Student: What surface does this nanobody cover on its target, nuclear receptor 2C2-associated protein?

The target is: MTSVIKDASSIRVSSVLNRDVKQFGKKYMFDDDVETCWNSDSGLPQYVILDFTEPVHVNELRIKFQGGFVGKDCQVQASNGESEFTHVTDFYPEDINSLQVFKVNDFPKGSTKVKILFAGSTDFFGRITIYKLDLLGGVS

The starting binder is: QLQLVESGGGLVQAGGSLRLSCTASGSIYDMGWFRQGPGKEREFVALIRWSDGKTYYVDSVKGRFTISRDNAKNTLYLQMNSLKSEDTAVYYCAADSLSEPFYYYWGKGTRVTVSS

Co-folded model of the target and the binder:
Amino acid sequence: MTSVIKDASSIRVSSVLNRDVKQFGKKYMFDDDVETCWNSDSGLPQYVILDFTEPVHVNELRIKFQGGFVGKDCQVQASNGESEFTHVTDFYPEDINSLQVFKVNDFPKGSTKVKILFAGSTDFFGRITIYKLDLLGGVS
Amino acid sequence: QLQLVESGGGLVQAGGSLRLSCTASGSIYDMGWFRQGPGKEREFVALIRWSDGKTYYVDSVKGRFTISRDNAKNTLYLQMNSLKSEDTAVYYCAADSLSEPFYYYWGKGTRVTVSS
């Protein structure tokens, strides 16, 4: 079971605070820098979408938020590229700063897109702040 | 220190309309309205996003309530139409500033009572 982040052909996020991708963009979730992060803008839902050129499977989600800007009522979703995203699992982060680990069961075969959906946030204005996001599994 | 002052609450009959105002004393970014009904937790009502003016509403008020802001007056509005008894609550203005992103400012609230 290894990180599939390196195998993504593209990664997109729902929004970036003040559209300032240089300071708050998606890349800061994957640079192993404890001081840099993705900051979304206000509004719900927020999400991260990963595209793959080959099918993948995901067994585990690892995520480190900034306390106060933590996702609520979250989902992992998947698509084979020809269909809309379908629900895979729910996860319920705690409002803490430490790395949190969530098991992903029954990941659909043939999936080439993965979406992490944050339906709510502990921030009253729906913002999400993520220092680290990782997906563990493999290329199928 | 940012201060928020709400006004415009009152007693209104079901089906009526009311306009709430919230004036801020300093620089603000996102602003929104929350409410707390009798025996209930405080709930989100509406938000207007600073960066592009996009608006968000809780489902129960969509089509009836309209959030807006006047940047020249530093004032947030909530136009409430087709009011229902379940809209009875204390309505709170909320705001943040990017200089203090972990800190929310709240008004004292304005009471709205919808009678049948």

Tutor: It covers a patch of loops that combines the target's aromatic Phe124 and Phe125 with charged residues such as Arg19, Asp41, Asp123 and Arg127. Numbering runs sequentially along each chain, without an antibody scheme. All structures and effects on binding here are computed, and none is measured.

Student: What does the binder mutation Arg49Ser do?

Tutor: It is predicted to diminish binding. Arg49, in the binder's CDR2 region, lies against the target's Asp41 and Ser42 and hydrogen-bonds to the Ser42 backbone. Serine is probably too short to do this, and the variant has no reliable placement.

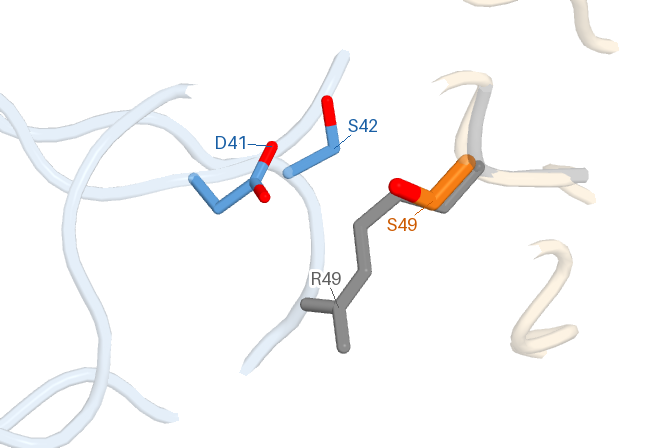
Arg49Ser is shown with the old side chain in gray, the new one in orange, and target Asp41 and Ser42 in blue. Each close-up shows one of several predicted models, with close polar atoms joined by dashes; the description keeps to bonds found in a majority of the models.

Student: And Arg49Lys, which keeps the charge?

Tutor: That variant is predicted to bind far more weakly, again without a dependable pose. Positive charge alone seems insufficient; arginine's flat, hydrogen-bonding tip may be what suits this loop.

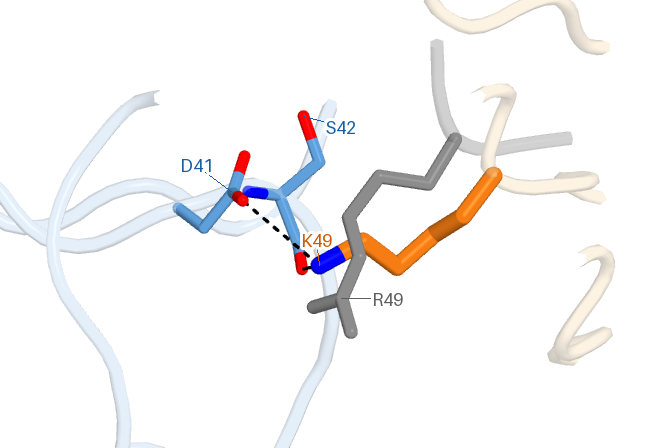
Arg49Lys appears beside target Asp41 and Ser42.

Student: How about Ala95Met, at the base of CDR3?

Tutor: Predicted binding is essentially unchanged. Either side chain only grazes target Phe125, and a new contact between binder Phe102 and target Gly68 brings no evident benefit. The start remains the incumbent, our best design so far.

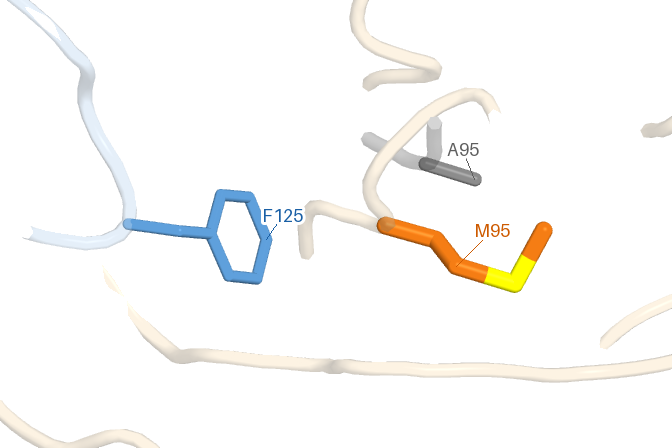
Ala95Met is drawn with target Phe125.

Student: What happens with Asp52Gln in CDR2?

Tutor: The binder is predicted to bind more weakly. Asp52 forms a salt bridge with target Arg19, which neutral glutamine cannot reproduce. That may explain the loss, though the variant's placement is uncertain.

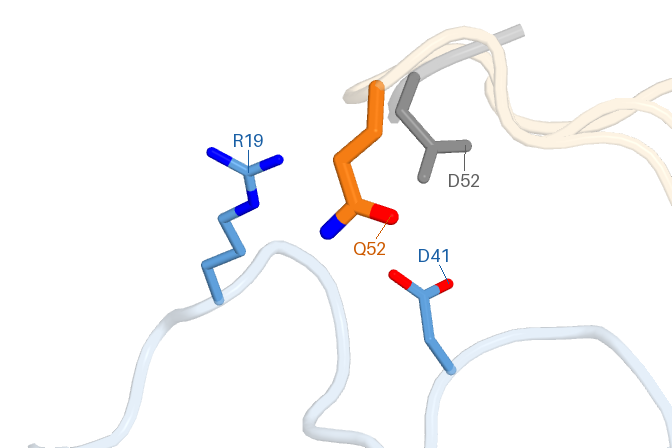
Asp52Gln is shown with target Arg19 and Asp41.

Student: And Ala94Trp, where CDR3 begins?

Tutor: It is predicted to diminish binding greatly. The small alanine sits against target Phe125. Tryptophan probably crowds the space that ring occupies, and no trustworthy pose emerges.

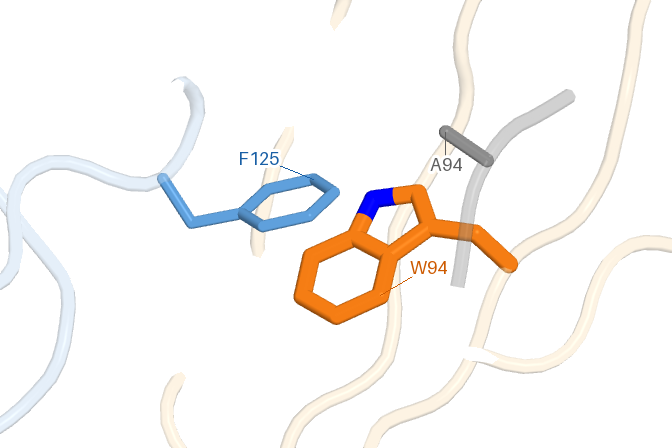
Ala94Trp appears with target Phe125.

Student: What about Asp96Val, further into CDR3?

Tutor: This variant is predicted to bind far more tightly, and it becomes the incumbent. Asp96 touches target Phe125 and forms a salt bridge with target Arg127; valine gives up the bridge but rests against both residues. A nonpolar group plausibly suits the ring better than a carboxylate that must shed water there.

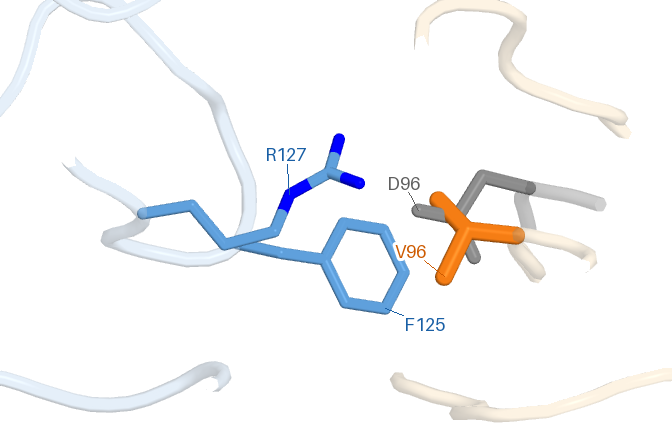
Asp96Val is drawn with target Phe125 and Arg127.

Student: How does Leu98Glu, in the same loop, compare with that incumbent?

Tutor: It is predicted to bind much more weakly. Leucine meets target Leu17, whereas glutamate holds no lasting contact. The likely cost is losing a hydrophobic pairing to a side chain that prefers water.

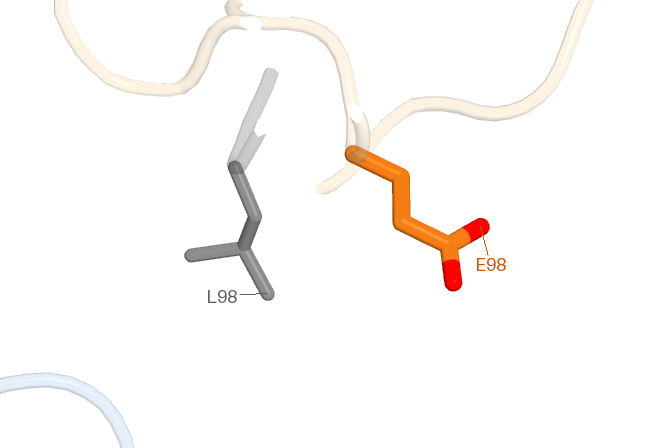
Leu98Glu is shown with the old binder laid onto the new pose.

Student: What does Gly32Ser do, just after CDR1?

Tutor: The mutation is predicted to diminish binding sharply. Glycine only brushes target Phe125, and the serine variant cannot be placed with confidence. So faint a contact explains little, though there may be no room for a side chain.

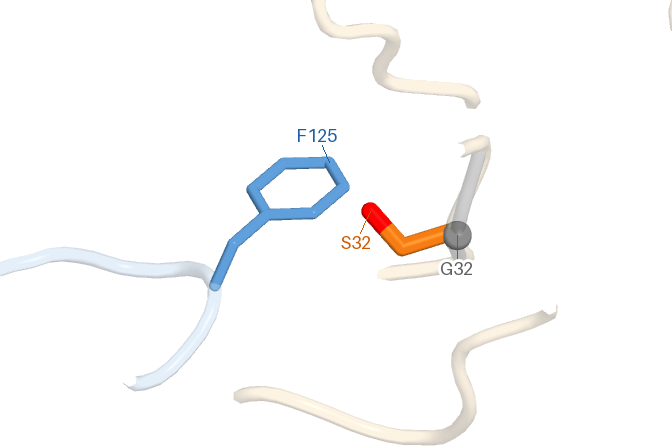
Gly32Ser is laid onto the earlier design's pose, with target Phe125.

Student: And Phe102Ser in CDR3?

Tutor: Predicted binding stays about level, so the incumbent stands. Phe102 leans on target Gln66 and Phe69, while serine scarcely reaches Phe69. The binder's ring appears dispensable despite those contacts.

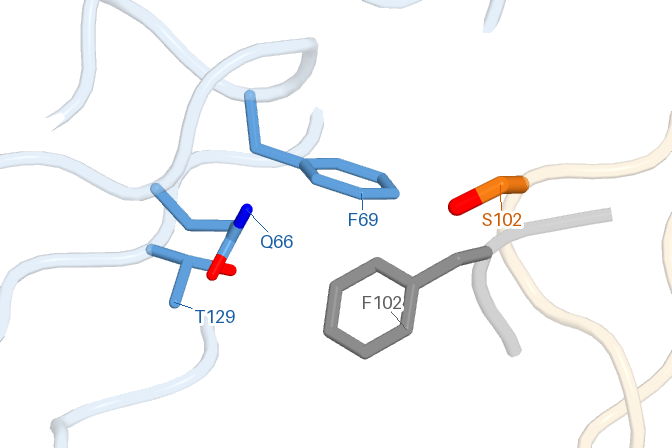
Phe102Ser appears with target Gln66, Phe69 and Thr129.

Student: What about Tyr104Pro, late in that loop?

Tutor: It is predicted to bind far more weakly. Tyr104 lies along target Asp123, Phe124 and Phe125, hydrogen-bonding to Asp123 and the Phe124 backbone. Proline, lacking the aromatic ring and hydroxyl, merely skims Phe125, and binder Phe102 also loses target Gln66.

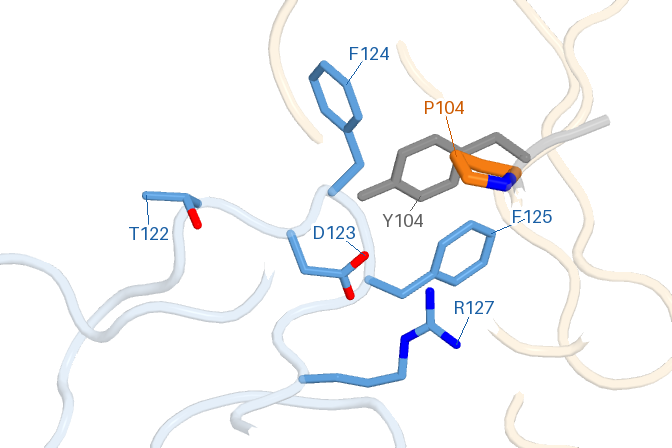
Tyr104Pro is drawn with target Asp123, Phe124 and Phe125.

Student: Returning to position 94, how does Ala94Glu fare?

Tutor: Glutamate is predicted to diminish binding severely, and it leaves the pose unresolved. It would put bulk and charge where alanine meets target Phe125. Together with tryptophan, it suggests that this position needs to stay small.

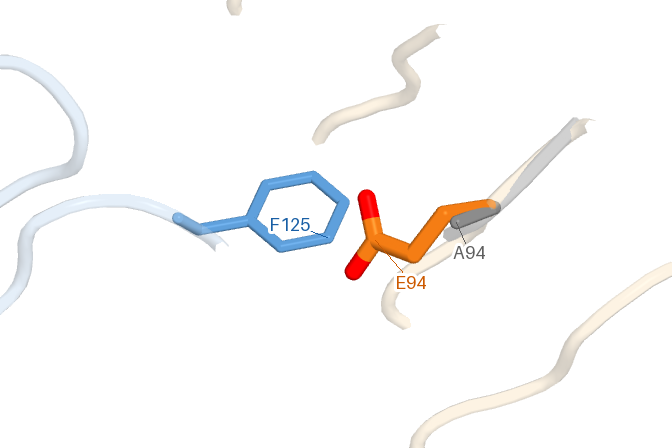
Ala94Glu is overlaid on the earlier design's pose, with target Phe125.

Student: What does Tyr104Phe do?

Tutor: The variant is predicted to bind more weakly. The ring still meets target Phe124 and Phe125, but both hydrogen bonds and the Asp123 contact disappear. This points to a contribution from the hydroxyl itself.

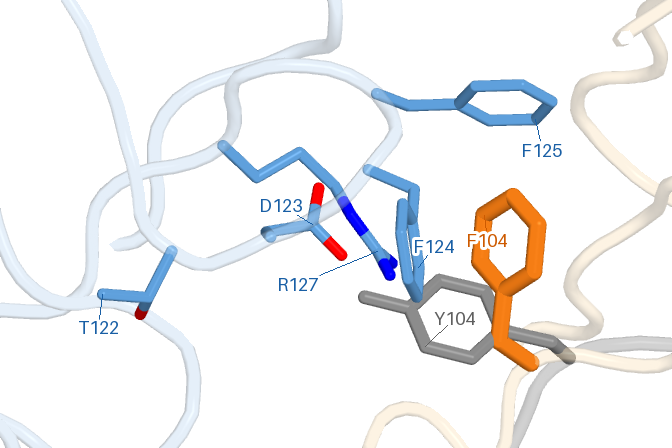
Tyr104Phe is shown with target Asp123, Phe124 and Phe125.

Student: And the same exchange beside CDR2, Tyr56Phe?

Tutor: Here it is predicted to boost binding, and it joins Val96 in the incumbent. Both rings rest on target Gly43, so the contacts do not explain the gain. Perhaps a hydroxyl with no partner on the target is costly to bury.

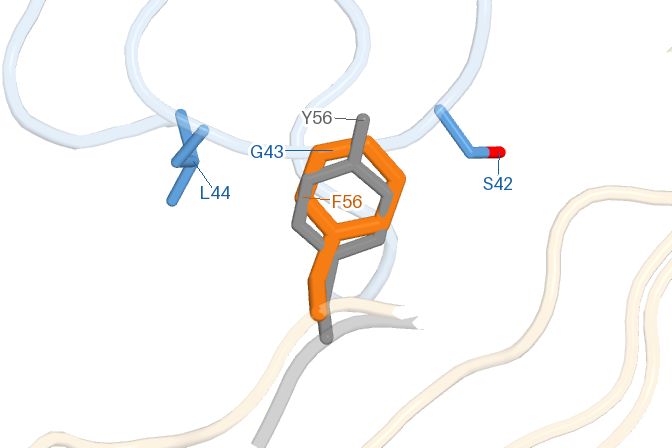
Tyr56Phe appears with target Ser42, Gly43 and Leu44.

Student: How about Tyr103Gln in CDR3?

Tutor: This variant is predicted to bind more tightly and takes over as incumbent. Neither residue touches the target consistently, but the salt bridge from binder Asp52 to target Arg19, seen at the start and since lapsed, returns. The effect may be indirect, through loop shape.

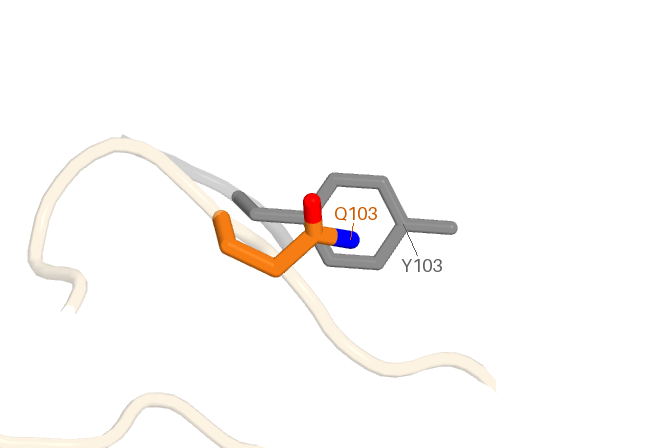
Tyr103Gln is shown with no target residue near enough to draw.

Student: What happens with Phe102Leu?

Tutor: It is predicted to diminish binding greatly. Leucine keeps target Phe69 but loses Gln66, while binder Val96, Leu98 and Tyr104 stop nestling against target Arg127, Leu17 and Asp123, respectively. Since serine is tolerated in an earlier incumbent, losing the ring is an unlikely full explanation; branched leucine may shift the loop.

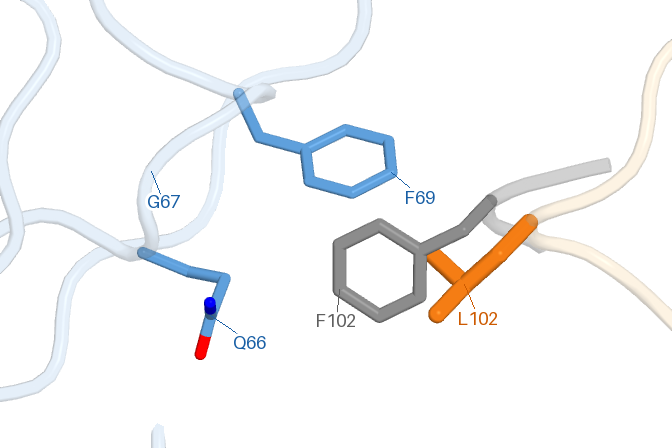
Phe102Leu is drawn with target Gln66, Gly67 and Phe69.

Student: And Tyr104Trp?

Tutor: With tryptophan, the binder is predicted to bind much more weakly, and its position on the target is unclear. The larger ring probably cannot match tyrosine's fit or its hydrogen bonds to target Asp123 and Phe124.

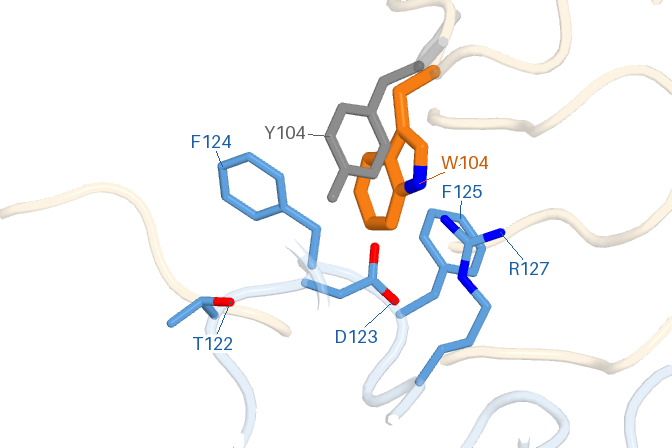
Tyr104Trp is laid onto the earlier design's pose, with target Asp123, Phe124 and Phe125.

Student: What about Tyr104Asp?

Tutor: It is predicted to diminish binding steeply. Aspartate keeps target Phe125 and gains a salt bridge to target Arg127, but loses tyrosine's hydrogen bonds and sits near the like-charged target Asp123. Binder Phe102 trades target Gln66 for Asn39, and binder Asp52 and Leu98 lose target Arg19 and Leu17. These losses and the repulsion apparently outweigh the new bridge.

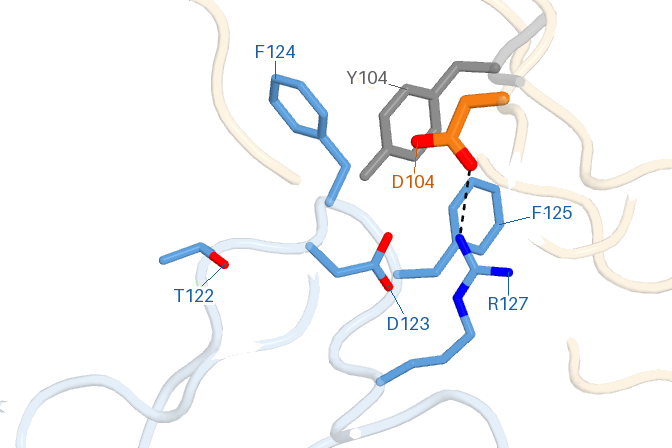
Tyr104Asp appears with target Asp123, Phe124, Phe125 and Arg127.

Student: Which design is best overall?

Tutor: The one carrying Asp96Val, Tyr56Phe and Tyr103Gln, which has a confidently modelled interface and is predicted to bind far more tightly than the start.

Its sequence is: QLQLVESGGGLVQAGGSLRLSCTASGSIYDMGWFRQGPGKEREFVALIRWSDGKTFYVDSVKGRFTISRDNAKNTLYLQMNSLKSEDTAVYYCAAVSLSEPFQYYWGKGTRVTVSS

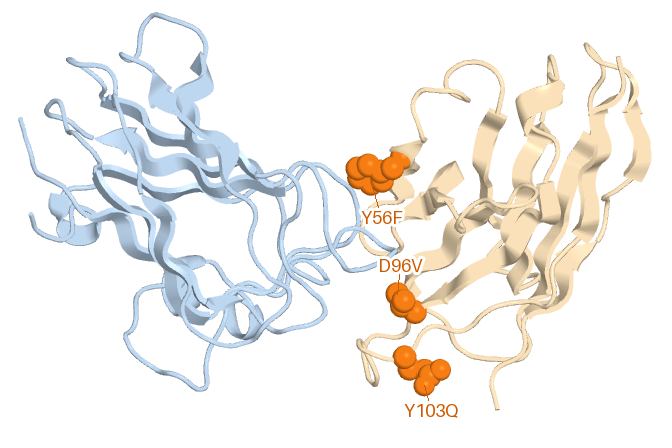
The whole final complex shows the target in pale blue, the binder in pale orange, and the side chains that differ from the start as orange spheres.

Student: So what does this target want from a binder?

Tutor: The predictions favor a close, largely nonpolar fit around target Phe124 and Phe125: valine at binder position 96, tiny residues at 32 and 94, and tyrosine at 104 for both its ring and its hydroxyl. On the neighbouring loops, they favor binder Arg49 against target Asp41 and Ser42, an acidic residue at 52 for target Arg19, leucine at 98 for target Leu17, and phenylalanine at 56 over target Gly43. Glutamine is preferred to tyrosine at binder position 103, probably for indirect reasons.

They disfavor enlarging binder positions 32 or 94, placing negative charge at 94, 96, 98 or 104, and assuming that similar residues are interchangeable, as with lysine at 49, leucine at 102 or tryptophan at 104.